Side-chain changes in a nanobody against Immunity protein 50

The target is Immunity protein 50 of a polymorphic toxin system from Granulicella aggregans.

Target sequence: MQVLDIQGYSYEPSEGLLRTLNRSLVTSGGWVIDRRPISSTNYEFTLEIELRFVLDLYAGVIASGVELTRANHLAFTDLCTCRLHLKGSSELRQIIGIRLEVCFLSQQGSNALLHPGYSVA

Starting nanobody, numbered sequentially rather than by an antibody scheme: QVQLVEYGGGSVQAGGYLRLSCVASGSTFDIENMGWYRQAPGKERELVASITRSGRTSYADSVKGRFTISRDNAKNTVYLQMNSLKPEDTAVYYCAANGVDDDYNAYWGQGTQVTVSS

Predicted complex (target, then binder):
Amino acid sequence: MQVLDIQGYSYEPSEGLLRTLNRSLVTSGGWVIDRRPISSTNYEFTLEIELRFVLDLYAGVIASGVELTRANHLAFTDLCTCRLHLKGSSELRQIIGIRLEVCFLSQQGSNALLHPGYSVA
Amino acid sequence: QVQLVEYGGGSVQAGGYLRLSCVASGSTFDIENMGWYRQAPGKERELVASITRSGRTSYADSVKGRFTISRDNAKNTVYLQMNSLKPEDTAVYYCAANGVDDDYNAYWGQGTQVTVSS
């Protein structure tokens, strides 16, 4: 199975955006297999989707408020272009994996909450 | 919270058929996608078939034309009709579901063994 690694970022609080993103991924035809923090500011979604829905997925990621680098925009648009060249082909139903990492820039100071002096009840 | 229970696994001769079902219970209003994964010994888990609430289906290349997924939204049940079974279809089959607004990742059943002998 082909796997695409995508990195994005957001200036919005993680709580609301993670919910909105999950909704967009699922309604676009994605299977969200895992969502986990990978650091105090970064979260990773692991998902699978049919190639034919990748344009809808891309639109949903952007609509959720995730910002993508130019390289990651190009990675998505290359998949969308590949989809167009396969029009009418059974390969459009091939399943691809996506690892989407989102960095929440508004939370960059939150590392202090993970230092030894922080108490969690 | 959603619980998934699989039914219908077992042993069958090559060329035979089986029908799997998976019943979802609990807070099922949010479920959009349902489907089946399988994992054979020594292999990675793979998506076999999926179906959306509206009835859009997808299939792995290895099962196209032999397997059919369907669902009954009123019963929160997904079915997998497996025809022309091959020894290569031998695996544990897992039911899976995704919600739209759910904070959980995919929900998984416990799995049901399917064994196809030559």
């Amino acid at each position: 199975m082909q796997v695409l690694d995508i990195q994005g970022y957001s200036y919005e609080p993680s709580e609301g955006l993670l919910r909105t993103l999950n909704r967009s991924l699922v309604t676009s035809g994605g299977w969200v297999i895992d969502r986990r923090p990978i650091s105090s500011t970064n979260y990773e979604f692991t998902l699978e989707i049919e190639l034919r829905f990748v344009l809808d997925l891309y639109a949903g990621v952007i609509a959720s408020g995730v910002e993508l680098t130019r390289a990651n925009h190009l990675a998505f648009t290359d998949l969308c272009t590949c989809r167009l060249h396969l029009k009418g082909s059974s390969e459009l139903r091939q399943i691809i994996g996506i690892r989407l990492e989102v960095c929440f820039l508004s939370q960059q100071g939150s590392n202090a909450l993970l230092h030894p002096g922080y108490s969690v009840a | 919270q959603v619980q998934l229970v699989e039914y219908g696994g077992g042993s069958v001769q090559a060329g035979g058929y089986l029908r799997l079902s998976c019943v979802a219970s609990g807070s099922t209003f949010d479920i959009e996608n349902m489907g089946w994964y399988r994992q054979a010994p020594g292999k990675e888990r793979e998506l076999v078939a999926s179906i959306t609430r509206s009835g859009r289906t997808s299939y792995a290349d290895s099962v196209k034309g032999r397997f059919t997924i369907s669902r009954d939204n009123a019963k929160n049940t997904v079915y997998l009709q497996m025809n022309s079974l091959k020894p290569e279809d031998t695996a544990v089959y897992y039911c899976a579901a995704n919600g739209v607004d759910d904070d959980y990742n995919a929900y998984w059943g416990q799995g049901t063994q399917v064994t196809v002998s030559s």

All structures and effects described here are model predictions, and none has been checked by experiment.

Candidate 1. N105R, in the binder's CDR3, is expected to leave affinity about the same. The asparagine hydrogen-bonds to target D34 and the backbone of target R35, packing against both. Arginine forms a salt bridge with D34 but gives up R35, while binder Y104 gains contact with target R19. The gains and losses appear to cancel, and the starting design is kept.

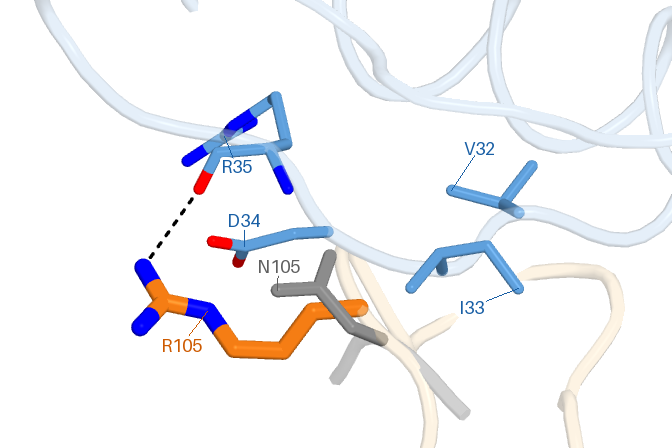
N105R beside target D34 and R35, with the old side chain in gray, the new one in orange and target residues in blue. The close-ups each come from a single predicted structure, whose polar contacts are dashed; a bond that most other predictions lack is treated as absent in the text.

Candidate 2. S58L+V100M is expected to hurt. In CDR2, binder S58 hydrogen-bonds to target E50, which a leucine side chain cannot do. In CDR3, binder V100 rests against R23 and T27 of a target helix, where methionine would need more room. The model cannot place this candidate reliably, and either change could be responsible.

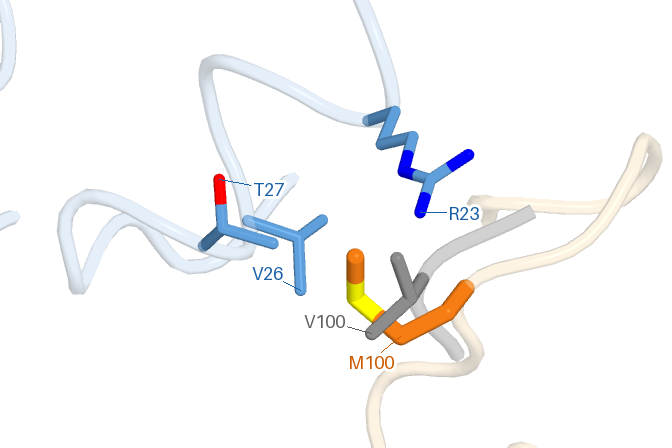
V100M, overlaid on the earlier design's pose, near target R23, V26 and T27.

Candidate 3. G35T+A96V is expected to reduce affinity. Binder G35 in CDR1 grazes target W31, and binder A96 in CDR3 packs against the same ring. Both changes put branched side chains where there was little bulk, which may crowd the tryptophan. No dependable binding mode emerges to confirm this.

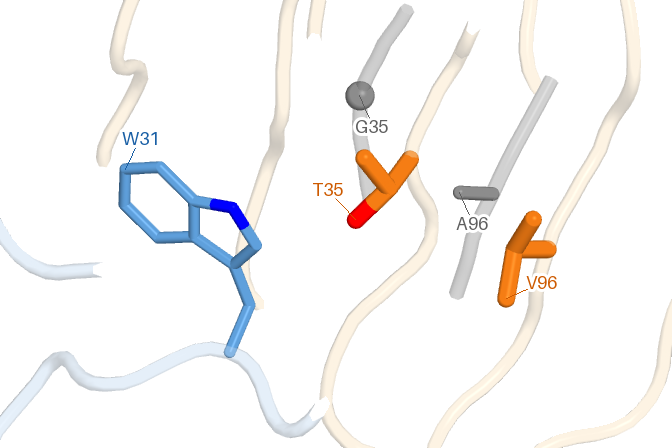
G35T+A96V around target W31.

Candidate 4. N98S+N105P, both in CDR3, is expected to hurt considerably. Binder N98 packs on target V26 and hydrogen-bonds to the backbone of target V32, while binder N105 bonds to target D34 and R35. Serine has a shorter reach, and proline lacks a polar side chain and restricts the loop. Together they may loosen the hold on this target strand, although the new geometry is uncertain.

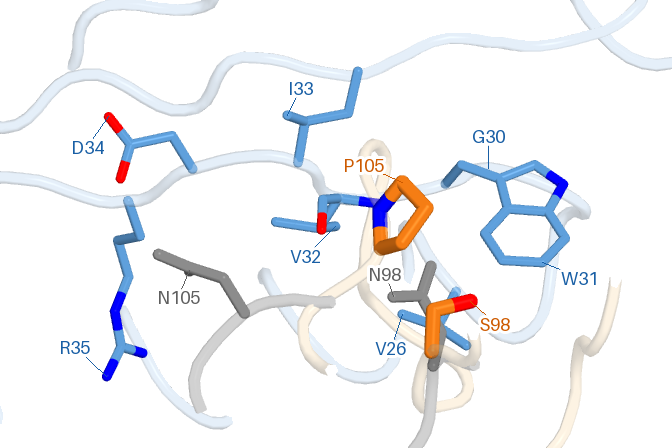
N98S+N105P, overlaid on the earlier design's pose, with target V26 and G30 through R35.

Candidate 5. N33L+N98Q is expected to enhance affinity. In CDR1, binder N33 touches target W31 and hydrogen-bonds to the backbone of target G30. Leucine gives up that bond but packs against target V26, G29 and W31, a largely nonpolar patch where helix turns into strand. The longer Q98 keeps the V26 contact and the V32 backbone bond, and also reaches W31.

Elsewhere, binder L47 gains packing on W31, binder S50 hydrogen-bonds to it, and binder R56 forms a salt bridge with target D56. Fuller enclosure of the tryptophan plausibly explains the gain, which cannot be assigned to one change. This becomes the best design so far.

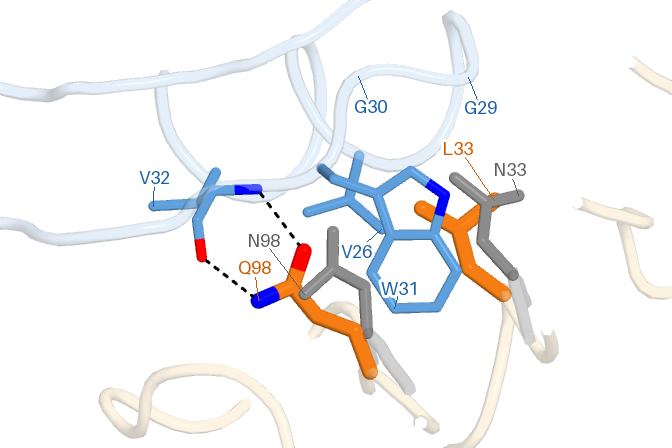
N33L+N98Q with target V26, G29, G30, W31 and V32.

Candidate 6. With V100L+D101N in CDR3, the pair is expected to hurt. Binder V100 now packs on target R23 and V26, but leucine keeps only V26. Binder D101 has a salt bridge with R23 and a backbone hydrogen bond with target R19, whereas neutral asparagine merely brushes R19 and target N22. Binder D102 gains a backbone bond to target R35, and binder S50 loses its bond to target W31. Removing a negative charge beside two arginines is a likely cost, though it is not tested alone.

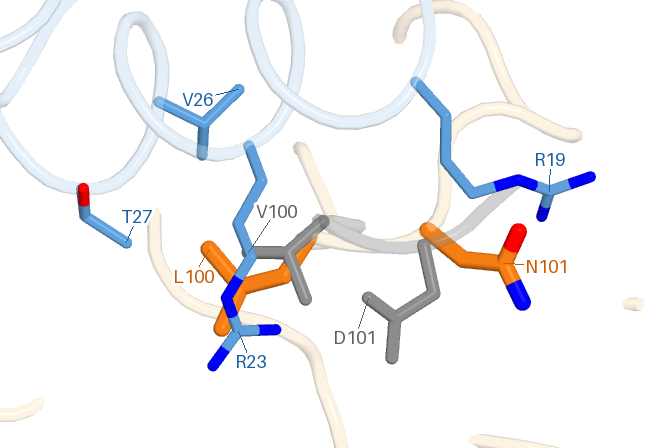
V100L+D101N facing target R19, R23, V26 and T27.

Candidate 7. A96L is expected to reduce affinity. The binder's alanine already touches target W31 with its single methyl group, and with leucine the model finds no convincing placement. The site probably lacks room for a larger side chain, however well leucine suits an aromatic ring chemically.

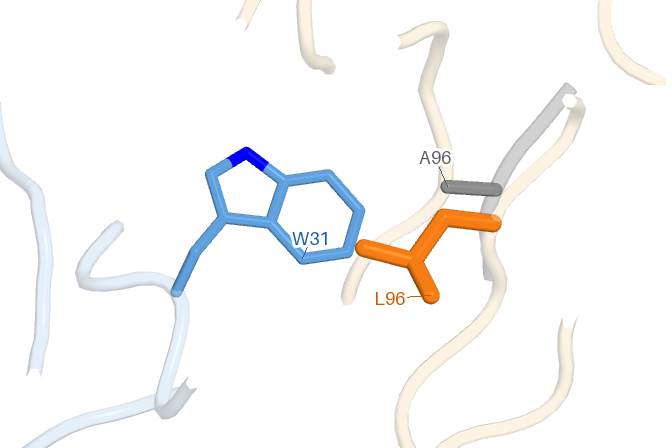
A96L next to target W31.

Candidate 8. L33N+V100I is expected to reduce affinity sharply. Restoring asparagine removes the binder leucine that covers target V26, G29 and W31, while isoleucine adds bulk where V100 meets target R23 and V26. The resulting contacts cannot be read with confidence. The loss is consistent with L33 mattering, but the change at position 100 may contribute.

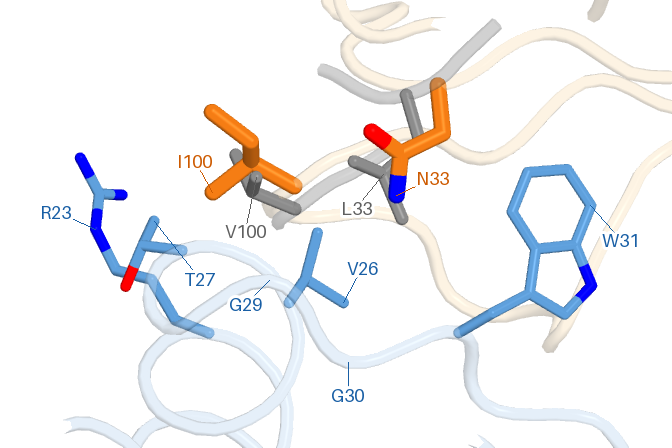
L33N+V100I with target R23, V26, T27 and G29 through W31.

Candidate 9. L33I is expected to hurt. Isoleucine matches leucine in size and nonpolar character but branches closer to the backbone, and the complex is no longer modelled reliably. The patch formed by target V26, G29 and W31 therefore seems to select for shape as well as hydrophobicity.

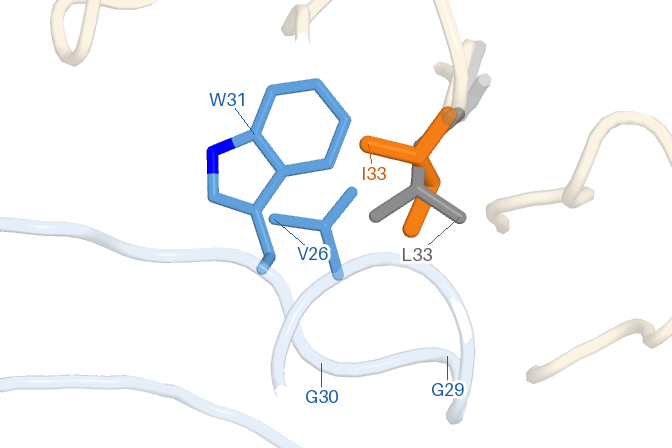
L33I beside target V26, G29, G30 and W31.

Candidate 10. D102P, in CDR3, is expected to help. The binder's aspartate has only marginal contact with target N22 and R35. Proline packs against target R19, N22 and V120 and makes a backbone hydrogen bond with R35. Binder D101 switches its salt bridge from target R23 to R19, and binder D103 also pairs with R19. The proline ring may both fill space and hold the loop so that the flanking aspartates face this arginine. D102P joins N33L+N98Q in the best design so far.

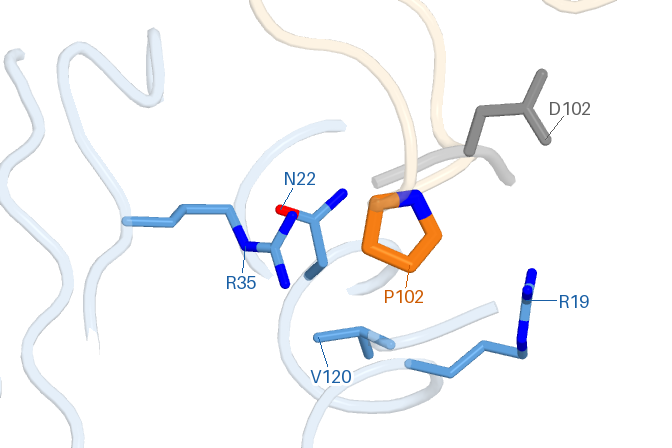
D102P among target R19, N22, R35 and V120.

Candidate 11. Y59H+G99Y is expected to reduce affinity. In CDR2, binder Y59 lightly touches target E50, R93 and I95, and histidine retains only the first two. In CDR3, tyrosine at position 99 stays as marginal to target N22 and V26 as glycine is. These small differences do not explain the result, although the loop may depend on glycine's flexibility.

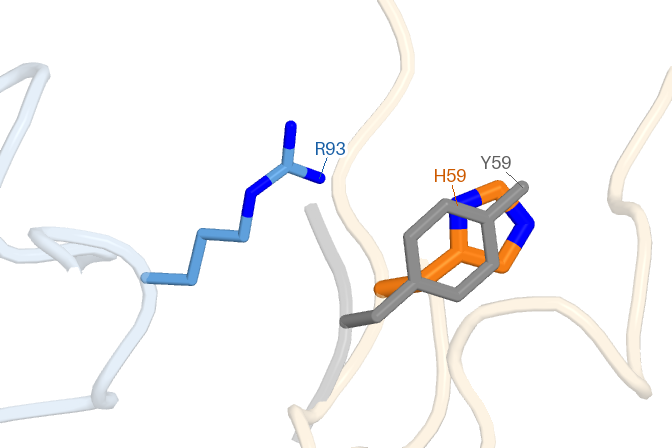
Y59H near target R93.

Candidate 12. L33Y+S58H is expected to hurt substantially. One ring replaces the binder leucine lying on target V26, G29 and W31, and another replaces the small serine bonded to target E50. Either could be too bulky, but the model gives no trustworthy arrangement from which to tell.

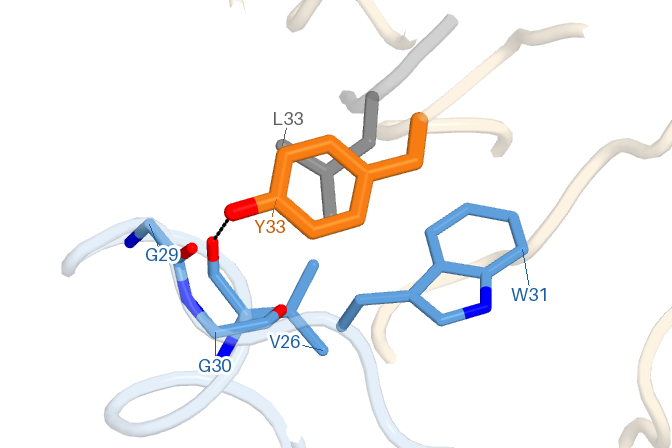
L33Y with target V26, G29, G30 and W31.

Candidate 13. G35M is expected to reduce affinity greatly. Despite its length, methionine makes no more contact with target W31 than glycine does. Binder Y37 and S50 lose their respective packing and hydrogen bond with W31, and binder L33 loses target G29. New contacts from binder R56, Y59 and G99 to target S28, E50 and N22, respectively, do not compensate. As may have happened with threonine, a side chain here seems to disturb the seating of the tryptophan.

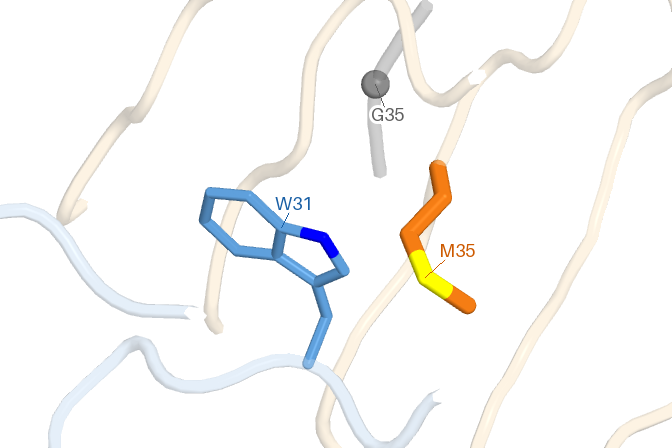
G35M beside target W31.

Candidate 14. A96L, now in the design carrying P102, is expected to hurt badly. Leucine packs on target W31 as alanine does, but binder Q98 loses contact with the ring, binder S50 loses its hydrogen bond to it, and binder L33 leaves target G29. The extra bulk appears to displace neighbouring contacts, consistent with candidates 3 and 7.

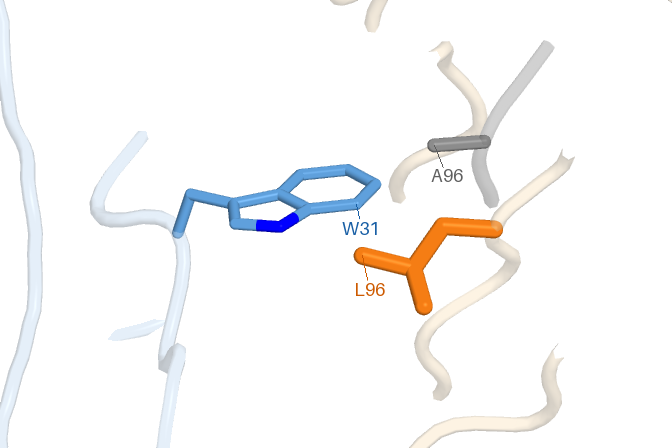
A96L against target W31.

Candidate 15. S58D+P102K is expected to reduce affinity by a wide margin. Aspartate puts a negative charge where binder S58 bonds to target E50. Lysine removes the proline and puts a positive charge near target R19 and R35. Repulsion is plausible at both sites, but the modelled complex is too uncertain to show it.

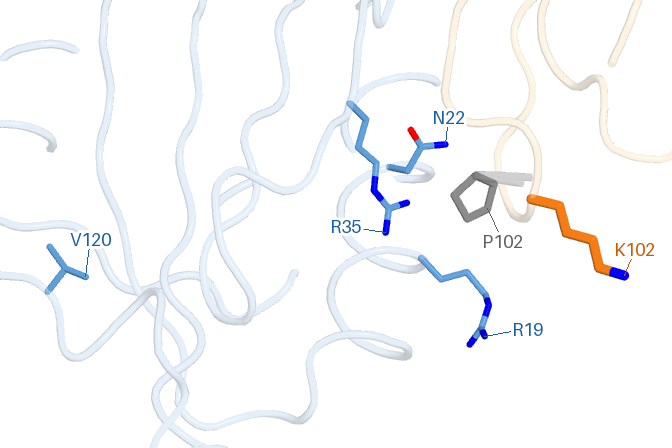
P102K with target R19, N22, R35 and V120.

Candidate 16. L33E is expected to hurt severely. It places a carboxylate where the binder's leucine covers target V26, G29 and W31, none of which offers a countercharge. No reliable binding mode is found, and the cost of burying an unpaired charge is a reasonable explanation.

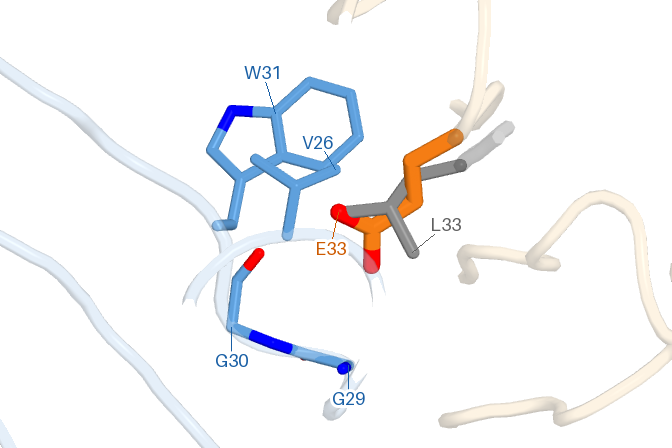
L33E facing target V26, G29, G30 and W31.

Candidate 17. S50D+D103S is expected to reduce affinity markedly. Binder S50 in CDR2 packs on and hydrogen-bonds to target W31, and aspartate brings a charge into that close-fitting site. Serine at CDR3 position 103 cannot keep the salt bridge with target R19. The new contacts remain unresolved, and neither change can be singled out.

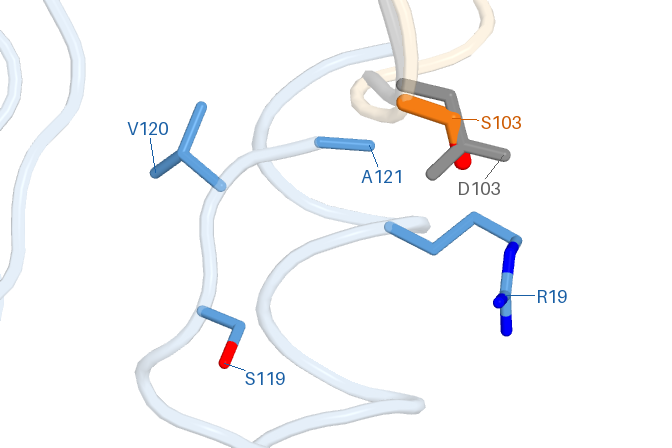
D103S near target R19, S119, V120 and A121.

Candidate 18. T52L+A106I is expected to enhance affinity greatly. In CDR2, binder T52 only skims target G29, whereas leucine packs on both G29 and target T27. In CDR3, binder A106 has no stable contact, whereas isoleucine reaches target W31 and I33. Both changes appear to fill unused space at the edges of the nonpolar patch, though their separate contributions are unknown. This becomes the best design so far.

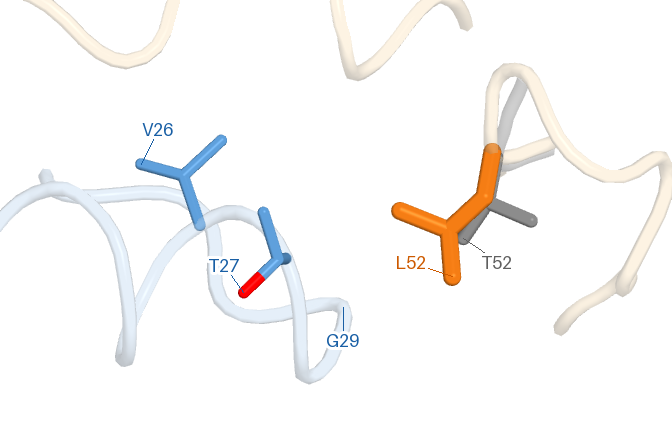
T52L with target V26, T27 and G29.

The best design overall carries N33L+T52L+N98Q+D102P+A106I. It is expected to have much higher affinity than the starting nanobody, and its interface is modelled with confidence.

Final sequence: QVQLVEYGGGSVQAGGYLRLSCVASGSTFDIELMGWYRQAPGKERELVASILRSGRTSYADSVKGRFTISRDNAKNTVYLQMNSLKPEDTAVYYCAAQGVDPDYNIYWGQGTQVTVSS

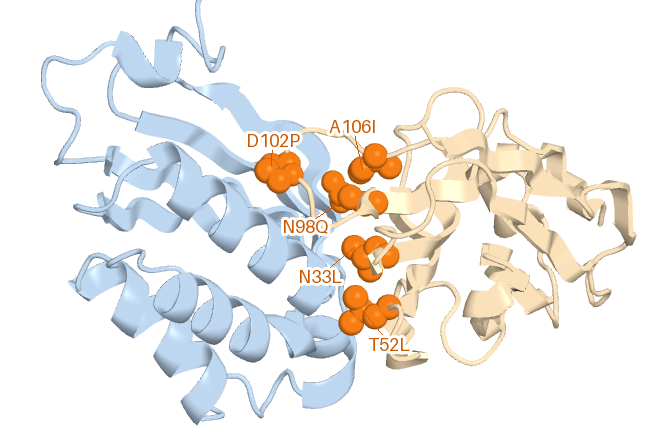
The whole final complex, with the target in pale blue, the binder in pale orange and side chains that differ from the start as orange spheres.

The predictions favor a binder that closely surrounds target W31 and covers the adjacent V26, T27, G29 and I33. Leucine is preferred at binder position 33, with glutamine at 98 to touch the ring and bond to the target's V32 backbone. Leucine at 52 and isoleucine at 106, tested together, extend the nonpolar coverage. Binder G35, S50 and A96 are best left small and uncharged, while framework Y37 and L47 complete the packing on W31.

Around this core, the predictions favor matched polar groups. Binder D101 and D103 pair with target R19 on either side of P102, and V100 rests against the target helix. Binder Q98 and N105 hydrogen-bond along the target strand, while binder S58 meets target E50 and binder R56 meets target D56. The changes to avoid are added bulk at binder positions 35 and 96, and charge or altered shape at 33. Replacing S58 or removing the charge at 101 or 103 also looks unfavorable, although that evidence comes only from paired changes.